Designing a minibinder against a PIN domain nuclease

The target is a PIN domain nuclease from Pseudomonadota.

Target sequence: MLLLDTHILVWLDQGSDLLGNRARRTIEAAYLREEVGVAAVSFWEIGTLIEQERLEFAGVLHEWRVALLNTGFIEIPPDGAIALTAVSLKNFLGDPVDRLIAATTLAEEARLVTADDRLLGHRSIRTINGMI

Starting binder sequence: MEEEKRREELKGAAEELIEFWKENQPDIMDPEKMRKILEDVIDESDLPIDIILQLQRKLREELGDNFGKNQDKIQKFFKKFKKLFKKLFKLLQ

Predicted structure:
């Protein structure tokens, strides 16, 4: 399974050139196998970015989420085990959303597609560079 | 060569999708308007995941409140798209 970091999901949805061509093709291959997931907390992060005017978004966020899942993305909600894993991660990640995404990646034995250098360098998390 | 073949196969899949739309969802949007949107999206990308996401965004913009009201019908359309892509590219056998 590939798990998409929040910014990777946004870049993919927008058709942004920030998402690298290799990452796009890797995501497509997994998508055709129904193996692309998103952590549920990514929608909280997107909602926060919209509220802070750091992300432009037209329409209703909930409708976008439902439509996205209906196209075949897998949503992974946090549970207590994921929450406790997130707490036990070292503080190099900085904030709770990053920790929950990392913990979700570990719980699913997934690879995380990300552009965050802190996650790309983390020894416990299998990652794919979203920028190449 | 591989890109041109892929693009020609996507155009064929697009025609099947428009026929599916005509048969199943004509009340949601005029099939010729849907065709123009799909053609524009395919001109911008040959990757089916990009096409699906861009098309979904354009449908959301075009339909407004009707997008949410018709999500079940829209879901059936995108399931057909994904099925056609799997067939054309033979990634799952």
């Amino acid at each position: 399974m590939l798990l998409l970091d929040t910014h990777i999901l946004v870049w993919l949805d927008q058709g942004s050139d920030l998402l690298g061509n290799r990452a796009r093709r890797t995501i497509e291959a997994a998508y055709l196998r129904e193996e692309v997931g998103v952590a549920a907390v990514s929608f909280w992060e997107i909602g926060t970015l919209i509220e802070q005017e750091r992300l432009e978004f037209a329409g209703v966020l909930h409708e976008w989420r439902v439509a996205l899942l209906n196209t075949g993305f897998i949503e992974i909600p946090p549970d207590g085990a994921i929450a406790l894993t997130a707490v036990s991660l070292k503080n190099f990640l900085g904030d709770p959303v990053d920790r929950l995404i990392a913990a979700t990646t570990l719980a699913e034995e997934a690879r995380l597609v990300t552009a965050d250098d802190r996650l790309l360098g983390h020894r416990s998390i299998r990652t794919i560079n979203g920028m190449i | 060569m591989e890109e041109e073949k892929r693009r020609e196969e996507l155009k064929g899949a697009a025609e099947e999708l428009i026929e599916f739309w005509k048969e199943n969802q004509p009340d949601i949007m005029d099939p010729e308007k849907m065709r123009k949107i799909l053609e524009d999206v395919i001109d911008e990308s040959d990757l089916p995941i990009d096409i699906i996401l861009q098309l979904q965004r354009k449908l959301r913009e075009e339909l407004g409140d009707n997008f949410g009201k018709n999500q079940d019908k829209i879901q059936k359309f995108f399931k057909k798209f994904k099925k056609l892509f799997k067939k054309l590219f033979k990634l799952l056998q």

All structures here are computed models of binder and target together, so every binding outcome is a prediction, not a measurement.

Round 1. In the binder, D50 on helix 3 forms a salt bridge with target R24, and F67 on helix 4 rests against target A67. What do the mutations D50F and F67Y do? Result: They are predicted to improve binding, and this design becomes the parent sequence. F50 lies against target L12, L19 and R24, while Y67 meets target E63. Covering the leucines may be worth more than the salt bridge, though neither mutation is tested alone.

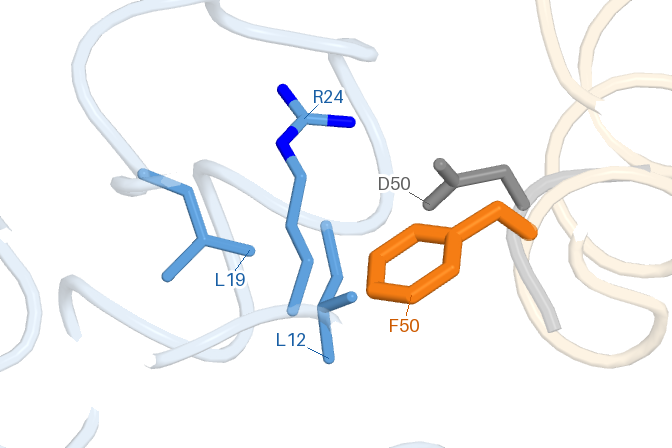
Binder D50F beside target L12, L19 and R24, with the old side chain gray, the new one orange and target residues blue. Dashes in these pictures mark polar contacts in a single prediction; only those that persist from model to model count as bonds in the text.

Round 2. Along helix 3, binder I49 touches target E28, Y31 and F73, F50 and L53 share target L12, and E61 grazes target A58. How do I49V, F50D, L53F and E61K compare? Result: Predicted binding is essentially unchanged, and the parent sequence stays. F53 reaches a hydrophobic patch including target L9, W64, L68 and F73, while D50 regains its salt bridge but sits near negative target E28. Gains and losses may cancel.

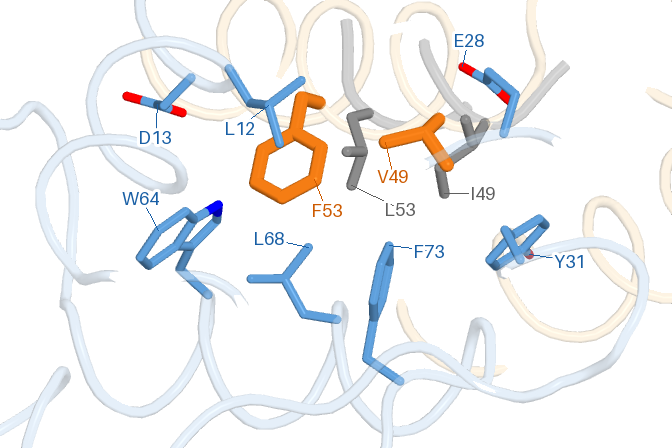
Binder I49V and L53F with target L12, Y31, W64, L68 and F73.

Round 3. Binder R60 on helix 3 forms a salt bridge with target D13 and lies along target F57, A58, G59 and W64. On helix 4, Y67 touches target E63, and K82 hydrogen-bonds to the target backbone at N70 and T71. What follows from R60Q, Y67H and K82W? Result: The variant is expected to be a weaker binder and is dropped. The binder shifts, and although H67 hydrogen-bonds to target E63, Q60 only skims the surface. Losing the arginine's charge and reach is a plausible cause.

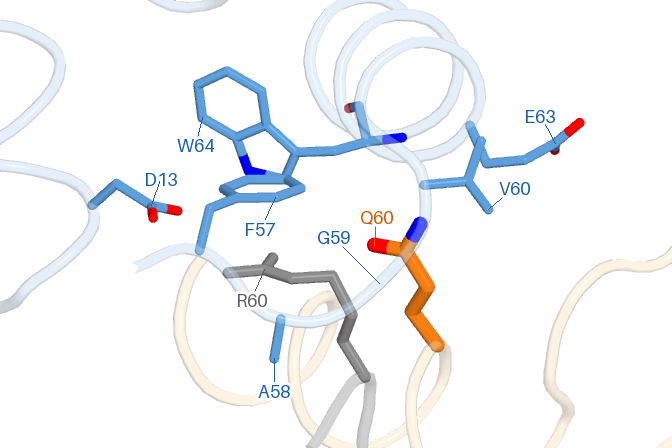
Binder R60Q with target D13, F57, A58, E63 and W64.

Round 4. What if R60D and K82I replace the same two basic binder residues, which engage target D13 and T71 respectively? Result: Predicted binding is greatly reduced, so neither is kept. The binder cannot be placed reliably, leaving no new contacts to read. An aspartate at position 60 would be expected to repel target D13, and isoleucine cannot make lysine's side-chain hydrogen bonds.

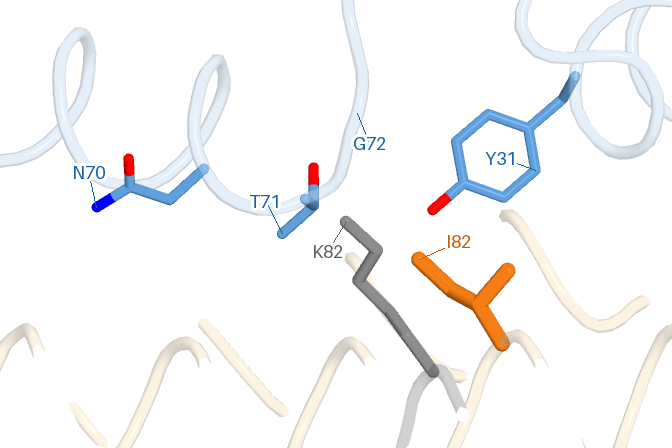
Binder K82I with target Y31, N70, T71 and G72.

Round 5. Binder R57, a helical turn from R60, touches target D13 and Q14, while G68 on helix 4 just reaches target E63. How does the design respond to R57D, R60S and G68K? Result: The set is computed to be strongly unfavorable and is discarded. No dependable binding arrangement emerges. Removing both arginines near target D13 and adding an acid probably spoils the charge match.

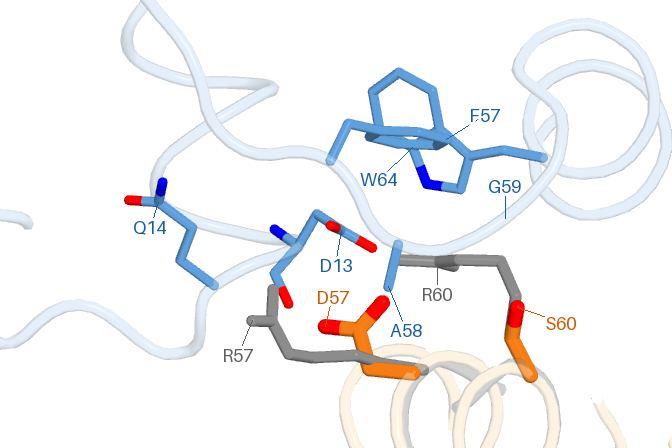
Binder R60S and R57D, overlaid on the parent's pose, with target D13, Q14, F57 and W64.

Round 6. Binder F50 covers target L12, L19 and R24, R57 hydrogen-bonds to the backbone of target D13, and F89 on helix 4 touches target L32. What is the effect of F50M, R57E and F89Y? Result: They are predicted to impair binding severely and are left behind. Y89 keeps its contact, but M50 makes only glancing ones and E57 has none that persist. Binder R60 also loses its salt bridge, perhaps because the new glutamate competes for it.

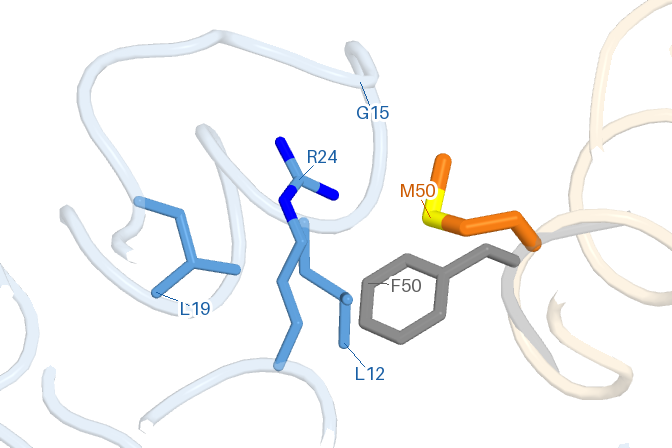
Binder F50M with target L12, G15, L19 and R24.

Round 7. Early in helix 3, binder P48 and I49 contact target E28, and I52 brushes target Y31 and T71. Further along, R60 pairs with target D13. What happens with P48D, I49Q, I52Y and R60E? Result: A far weaker binder is expected, and the parent sequence stands. The modeled placement is too uncertain to give contacts, but acids facing target E28 and D13 are likely liabilities.

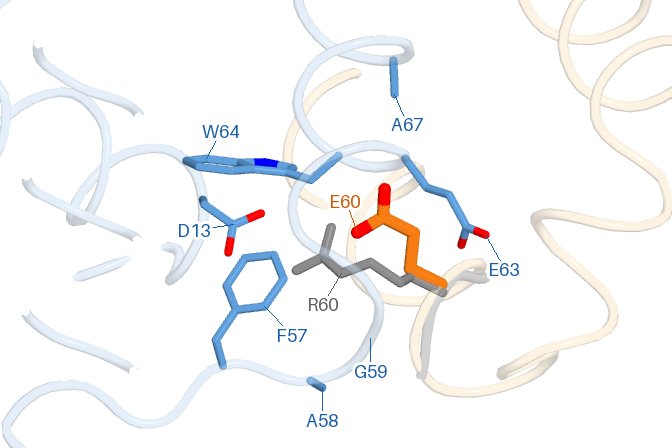
Binder R60E, overlaid on the parent's pose, with target D13, F57, A58 and W64.

Round 8. Binder Q75 on helix 4 sits against target A67 and N70. Does Q75I alone make a difference? Result: Predicted binding is improved, and I75 joins the parent sequence. It still touches target N70, while binder Q56 gains a hydrogen bond to target T71 and binder K82 moves against target Y31. Isoleucine's own contacts do not explain the gain, which may come from how the helices settle.

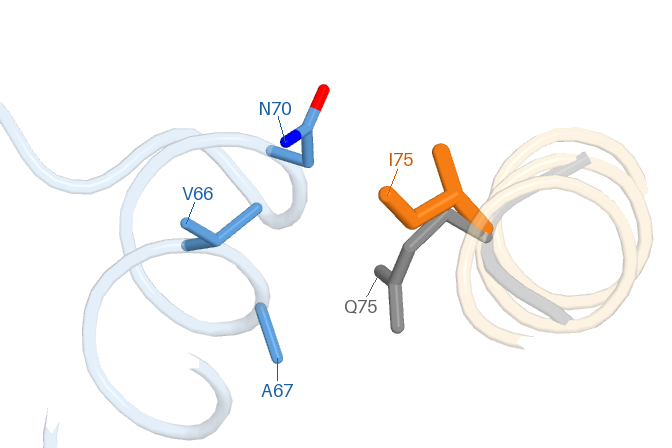
Binder Q75I with target V66, A67 and N70.

Round 9. Binder D40 on helix 2 has no lasting target contact, and G68 lightly touches target E63. What do D40E and G68S bring? Result: The pair is computed to be about neutral and is not adopted. E40 stays off the target, and S68 hydrogen-bonds to target E63. Binder Y67 loses its contact with that glutamate, which may offset the new bond.

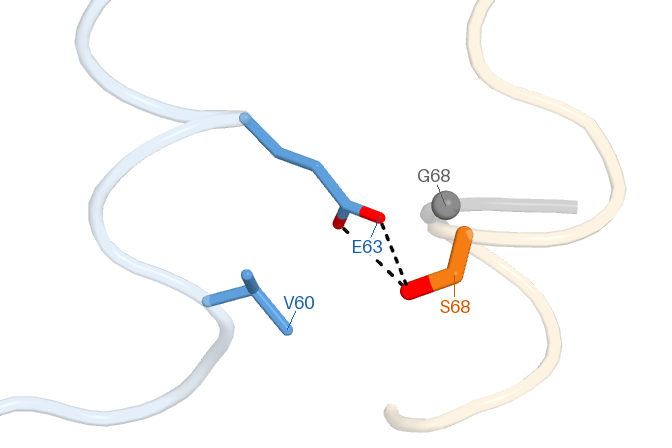
Binder G68S with target V60 and E63.

Round 10. On helix 4, binder Q71 hydrogen-bonds to the backbone of target E63 and touches target V66, while I75 meets target N70. On helix 3, E61 grazes target A58. How do E61H, Q71G and I75Q fare? Result: Predicted binding is sharply reduced, and the parent sequence is retained. H61 rests on target A58, but G71 loses contact and Q75 scarcely reaches target N70. Reversing round 8 probably contributes, and glycine may also loosen the helix.

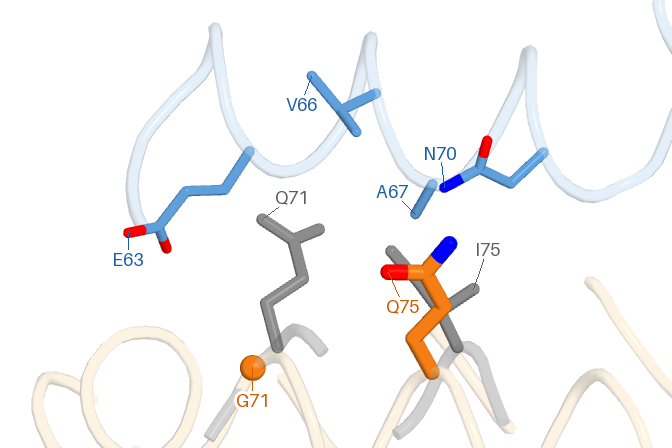
Binder Q71G and I75Q with target E63, V66, A67 and N70.

Round 11. Binder R60 spans target D13, F57 and W64, and Y67 leans on target E63. What comes of R60A and Y67F? Result: This variant is expected to be a much weaker binder and is set aside. A60 retains only a faint contact with target A58, as F67 does with target E63. No acid is introduced, which suggests that simply losing the arginine is costly, although Y67F may share the blame.

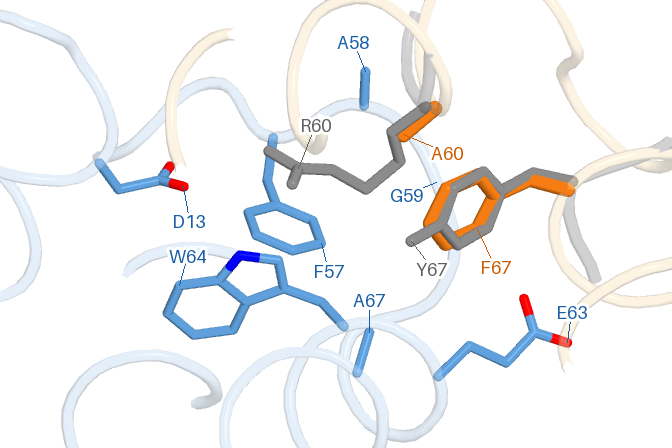
Binder R60A and Y67F with target D13, A58, E63 and W64.

Round 12. Binder L47, in the loop before helix 3, touches target R24 and E28, P48 brushes target E28, and L53 meets target L12. What do L47D, P48L and L53F change? Result: The combination is computed to be favorable and becomes the parent sequence. D47 forms a salt bridge with target R24, L48 contacts target E28 and L32, and F53 nestles among target L9, L12, W64, L68 and F73. Unlike in round 2, binder F50 remains alongside F53, so fuller hydrophobic coverage may help.

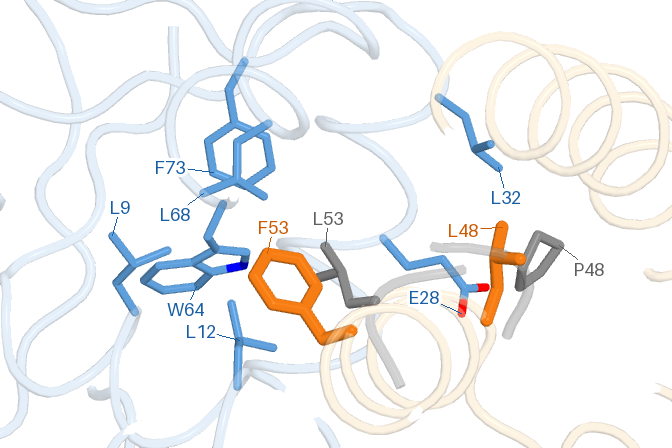
Binder L53F and P48L with target L9, L12, E28, L32, W64, L68 and F73.

Round 13. Binder D47 pairs with target R24, E61 touches target A58, Q71 holds target E63 and V66, and K82 now forms a salt bridge with target E34. Where do D47R, E61Q, Q71I and K82R lead? Result: They are predicted to impair binding and are not carried forward. Q61 keeps its contact and R82 the salt bridge, but R47 sits near positive target R25, and I71 hardly reaches the surface. Charge repulsion and a looser fit could both matter.

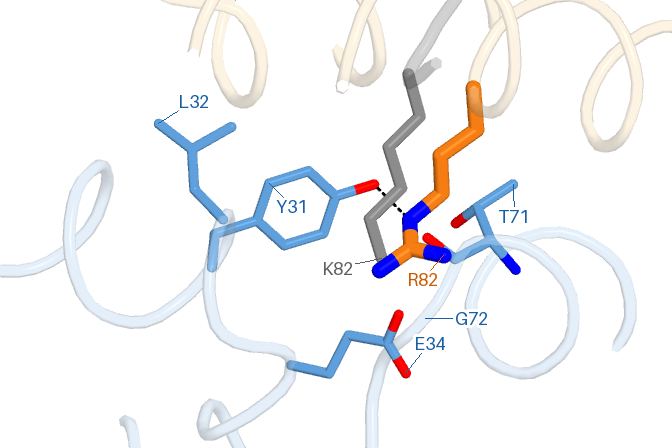
Binder K82R with target Y31, L32, E34 and T71.

Round 14. Binder F53 occupies the hydrophobic patch around target L12 and L68, and Q71 hydrogen-bonds to the backbone of target E63. How do the larger side chains of F53W and Q71Y perform? Result: They are computed to be highly unfavorable, and the parent sequence stays. W53 keeps the same neighbors and adds target D13, while Y71 touches target V66 but loses target E63. Tryptophan may be too bulky, though the contacts do not settle which mutation is responsible.

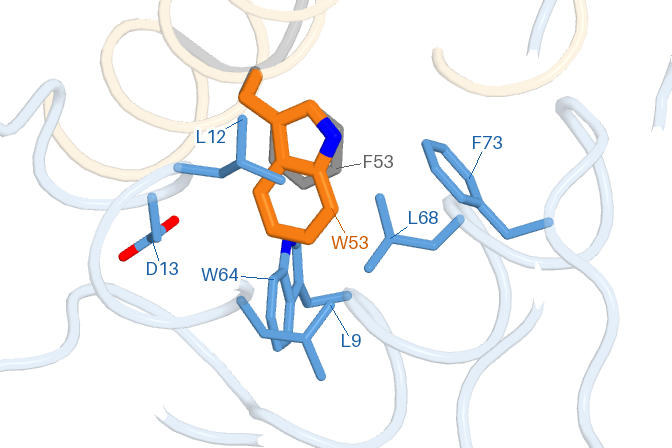
Binder F53W with target L9, L12, D13, W64, L68 and F73.

Round 15. Binder I52 touches target Y31, and Q71 contacts target E63 and V66. Binder G68 and F78, both on helix 4, graze target E63 and T71 respectively. What is the outcome of I52Q, G68S, Q71F and F78Y? Result: A stronger binder is expected, and all four enter the parent sequence. Q52 hydrogen-bonds to target Y31 and T71, and S68 to target E63. F71 lies against target E63 and V66, and Y78 against target A67 and T71. G68S brings no gain in round 9, so the benefit probably involves the other mutations.

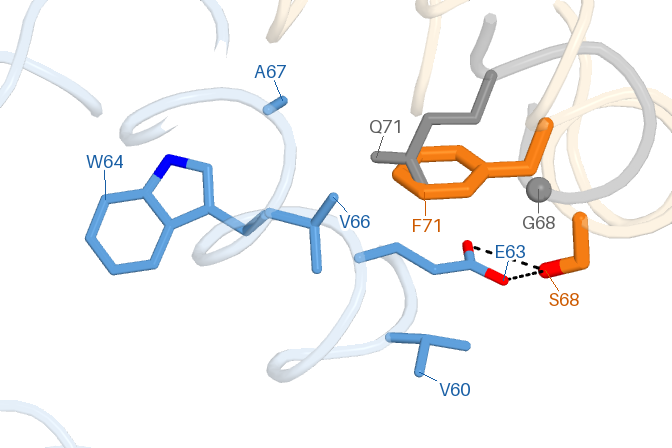
Binder Q71F and G68S with target V60, E63, V66 and A67.

Round 16. Binder I49 sits among target I27, Y31 and F73, whereas E2 on helix 1 and K80 on helix 4 make no persistent target contact. Do E2S, I49V and K80L matter? Result: Predicted binding stays about the same, and none is kept. V49 preserves the isoleucine's contacts, and S2 and L80 remain outside the interface, which likely explains the indifference.

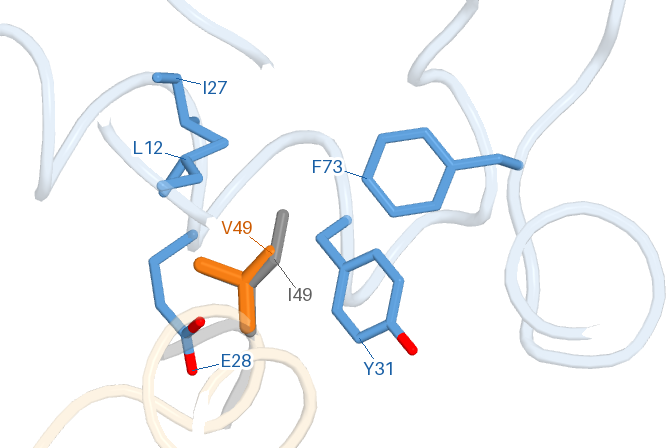
Binder I49V with target I27, E28, Y31 and F73.

Round 17. Binder F53 covers the hydrophobic patch, E61 skims target A58, Y78 touches target A67 and T71, and neighboring K79 hydrogen-bonds to target N70. What happens with F53L, E61W, Y78A and K79L? Result: The mutations are predicted to impair binding greatly and are dropped. L53 no longer reaches target L9 or L68, A78 loses contact, and L79 touches target N70 without the hydrogen bond. W61 meets target E56 and A58, apparently too little to compensate.

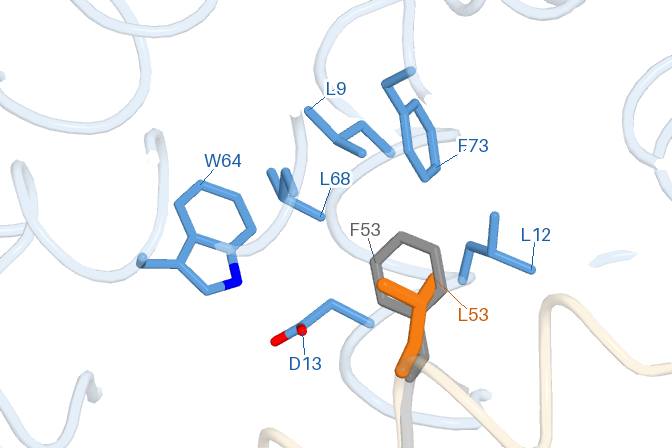
Binder F53L with target L9, L12, D13, L68 and F73.

Round 18. Binder R57 rests against target D13, and F89 lightly contacts target E28 and L32. How do R57Y and F89Y affect the design? Result: Predicted binding is reduced, so the parent sequence is unchanged. Y89 sits more firmly against the same residues, while Y57 contacts target A58 instead of D13. Losing a positive charge near that aspartate is a possible cause, but F89Y, also present in round 6, cannot be ruled out.

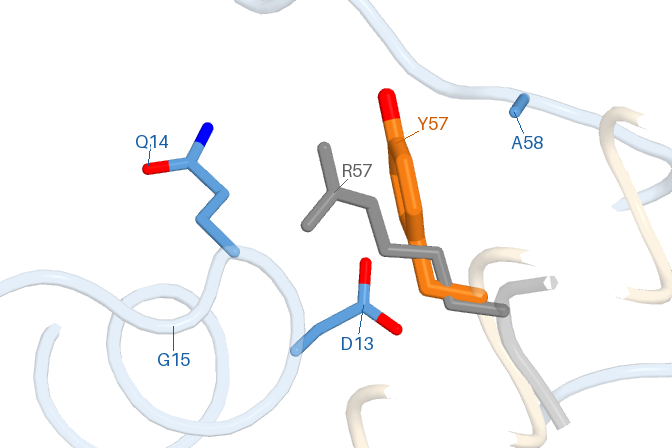
Binder R57Y with target D13, Q14, G15 and A58.

Round 19. Binder I49 touches target I27, Y31 and F73, and its backbone hydrogen-bonds to target E28. What does I49V do by itself? Result: Predicted binding is effectively unchanged, and I49 stays. Valine maintains all these interactions, suggesting that isoleucine's extra carbon adds little here.

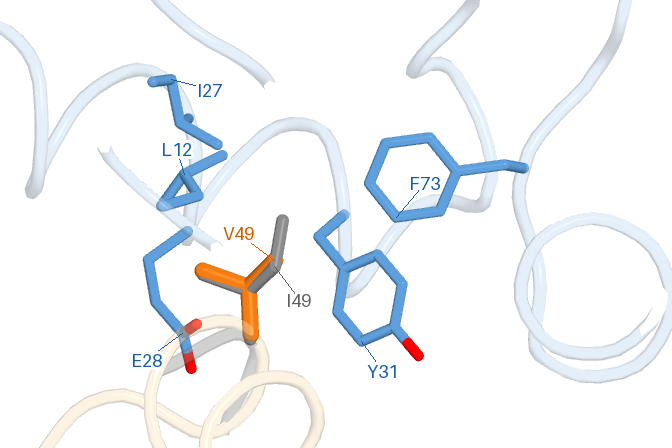
Binder I49V with target L12, I27, E28, Y31 and F73.

The best design is the parent sequence from round 15. It carries L47D, P48L, D50F, I52Q, L53F, F67Y, G68S, Q71F, Q75I and F78Y, has a confidently modeled interface, and is expected to be a far stronger binder than the starting design.

Final binder sequence: MEEEKRREELKGAAEELIEFWKENQPDIMDPEKMRKILEDVIDESDDLIFIQFQLQRKLREELGDNYSKNFDKIIKFYKKFKKLFKKLFKLLQ

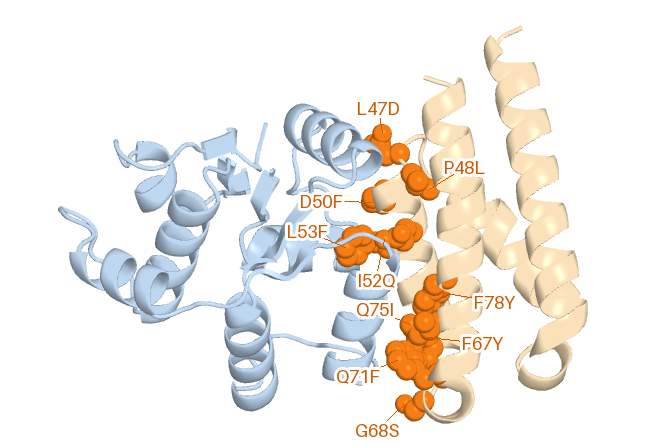
The final complex, with the target pale blue, the binder pale orange and side chains that differ from the start as orange spheres.

Against this target, the predictions favor an interface carried by binder helices 3 and 4. On helix 3, they favor phenylalanine at 50, near target R24, and at 53, against target L9, L12, L68 and F73. Leucine at 48 and either isoleucine or valine at 49 suit the area around target Y31, with glutamine at 52 supplying hydrogen bonds. Arginines at binder positions 57 and 60 suit target D13, and every variant lacking R60 has reduced predicted binding.

On helix 4, the predictions favor isoleucine at 75, with tyrosine at 67, phenylalanine at 71 and tyrosine at 78 lining the target helix from E63 to T71. Only Q75I shows a predicted gain in isolation, so the other preferences are inferred from combined mutations. On the same evidence, the predictions argue against acids at binder positions 57 and 60, arginine at 47, replacing F53 with leucine or tryptophan, and stripping the side chain from 71 or 78.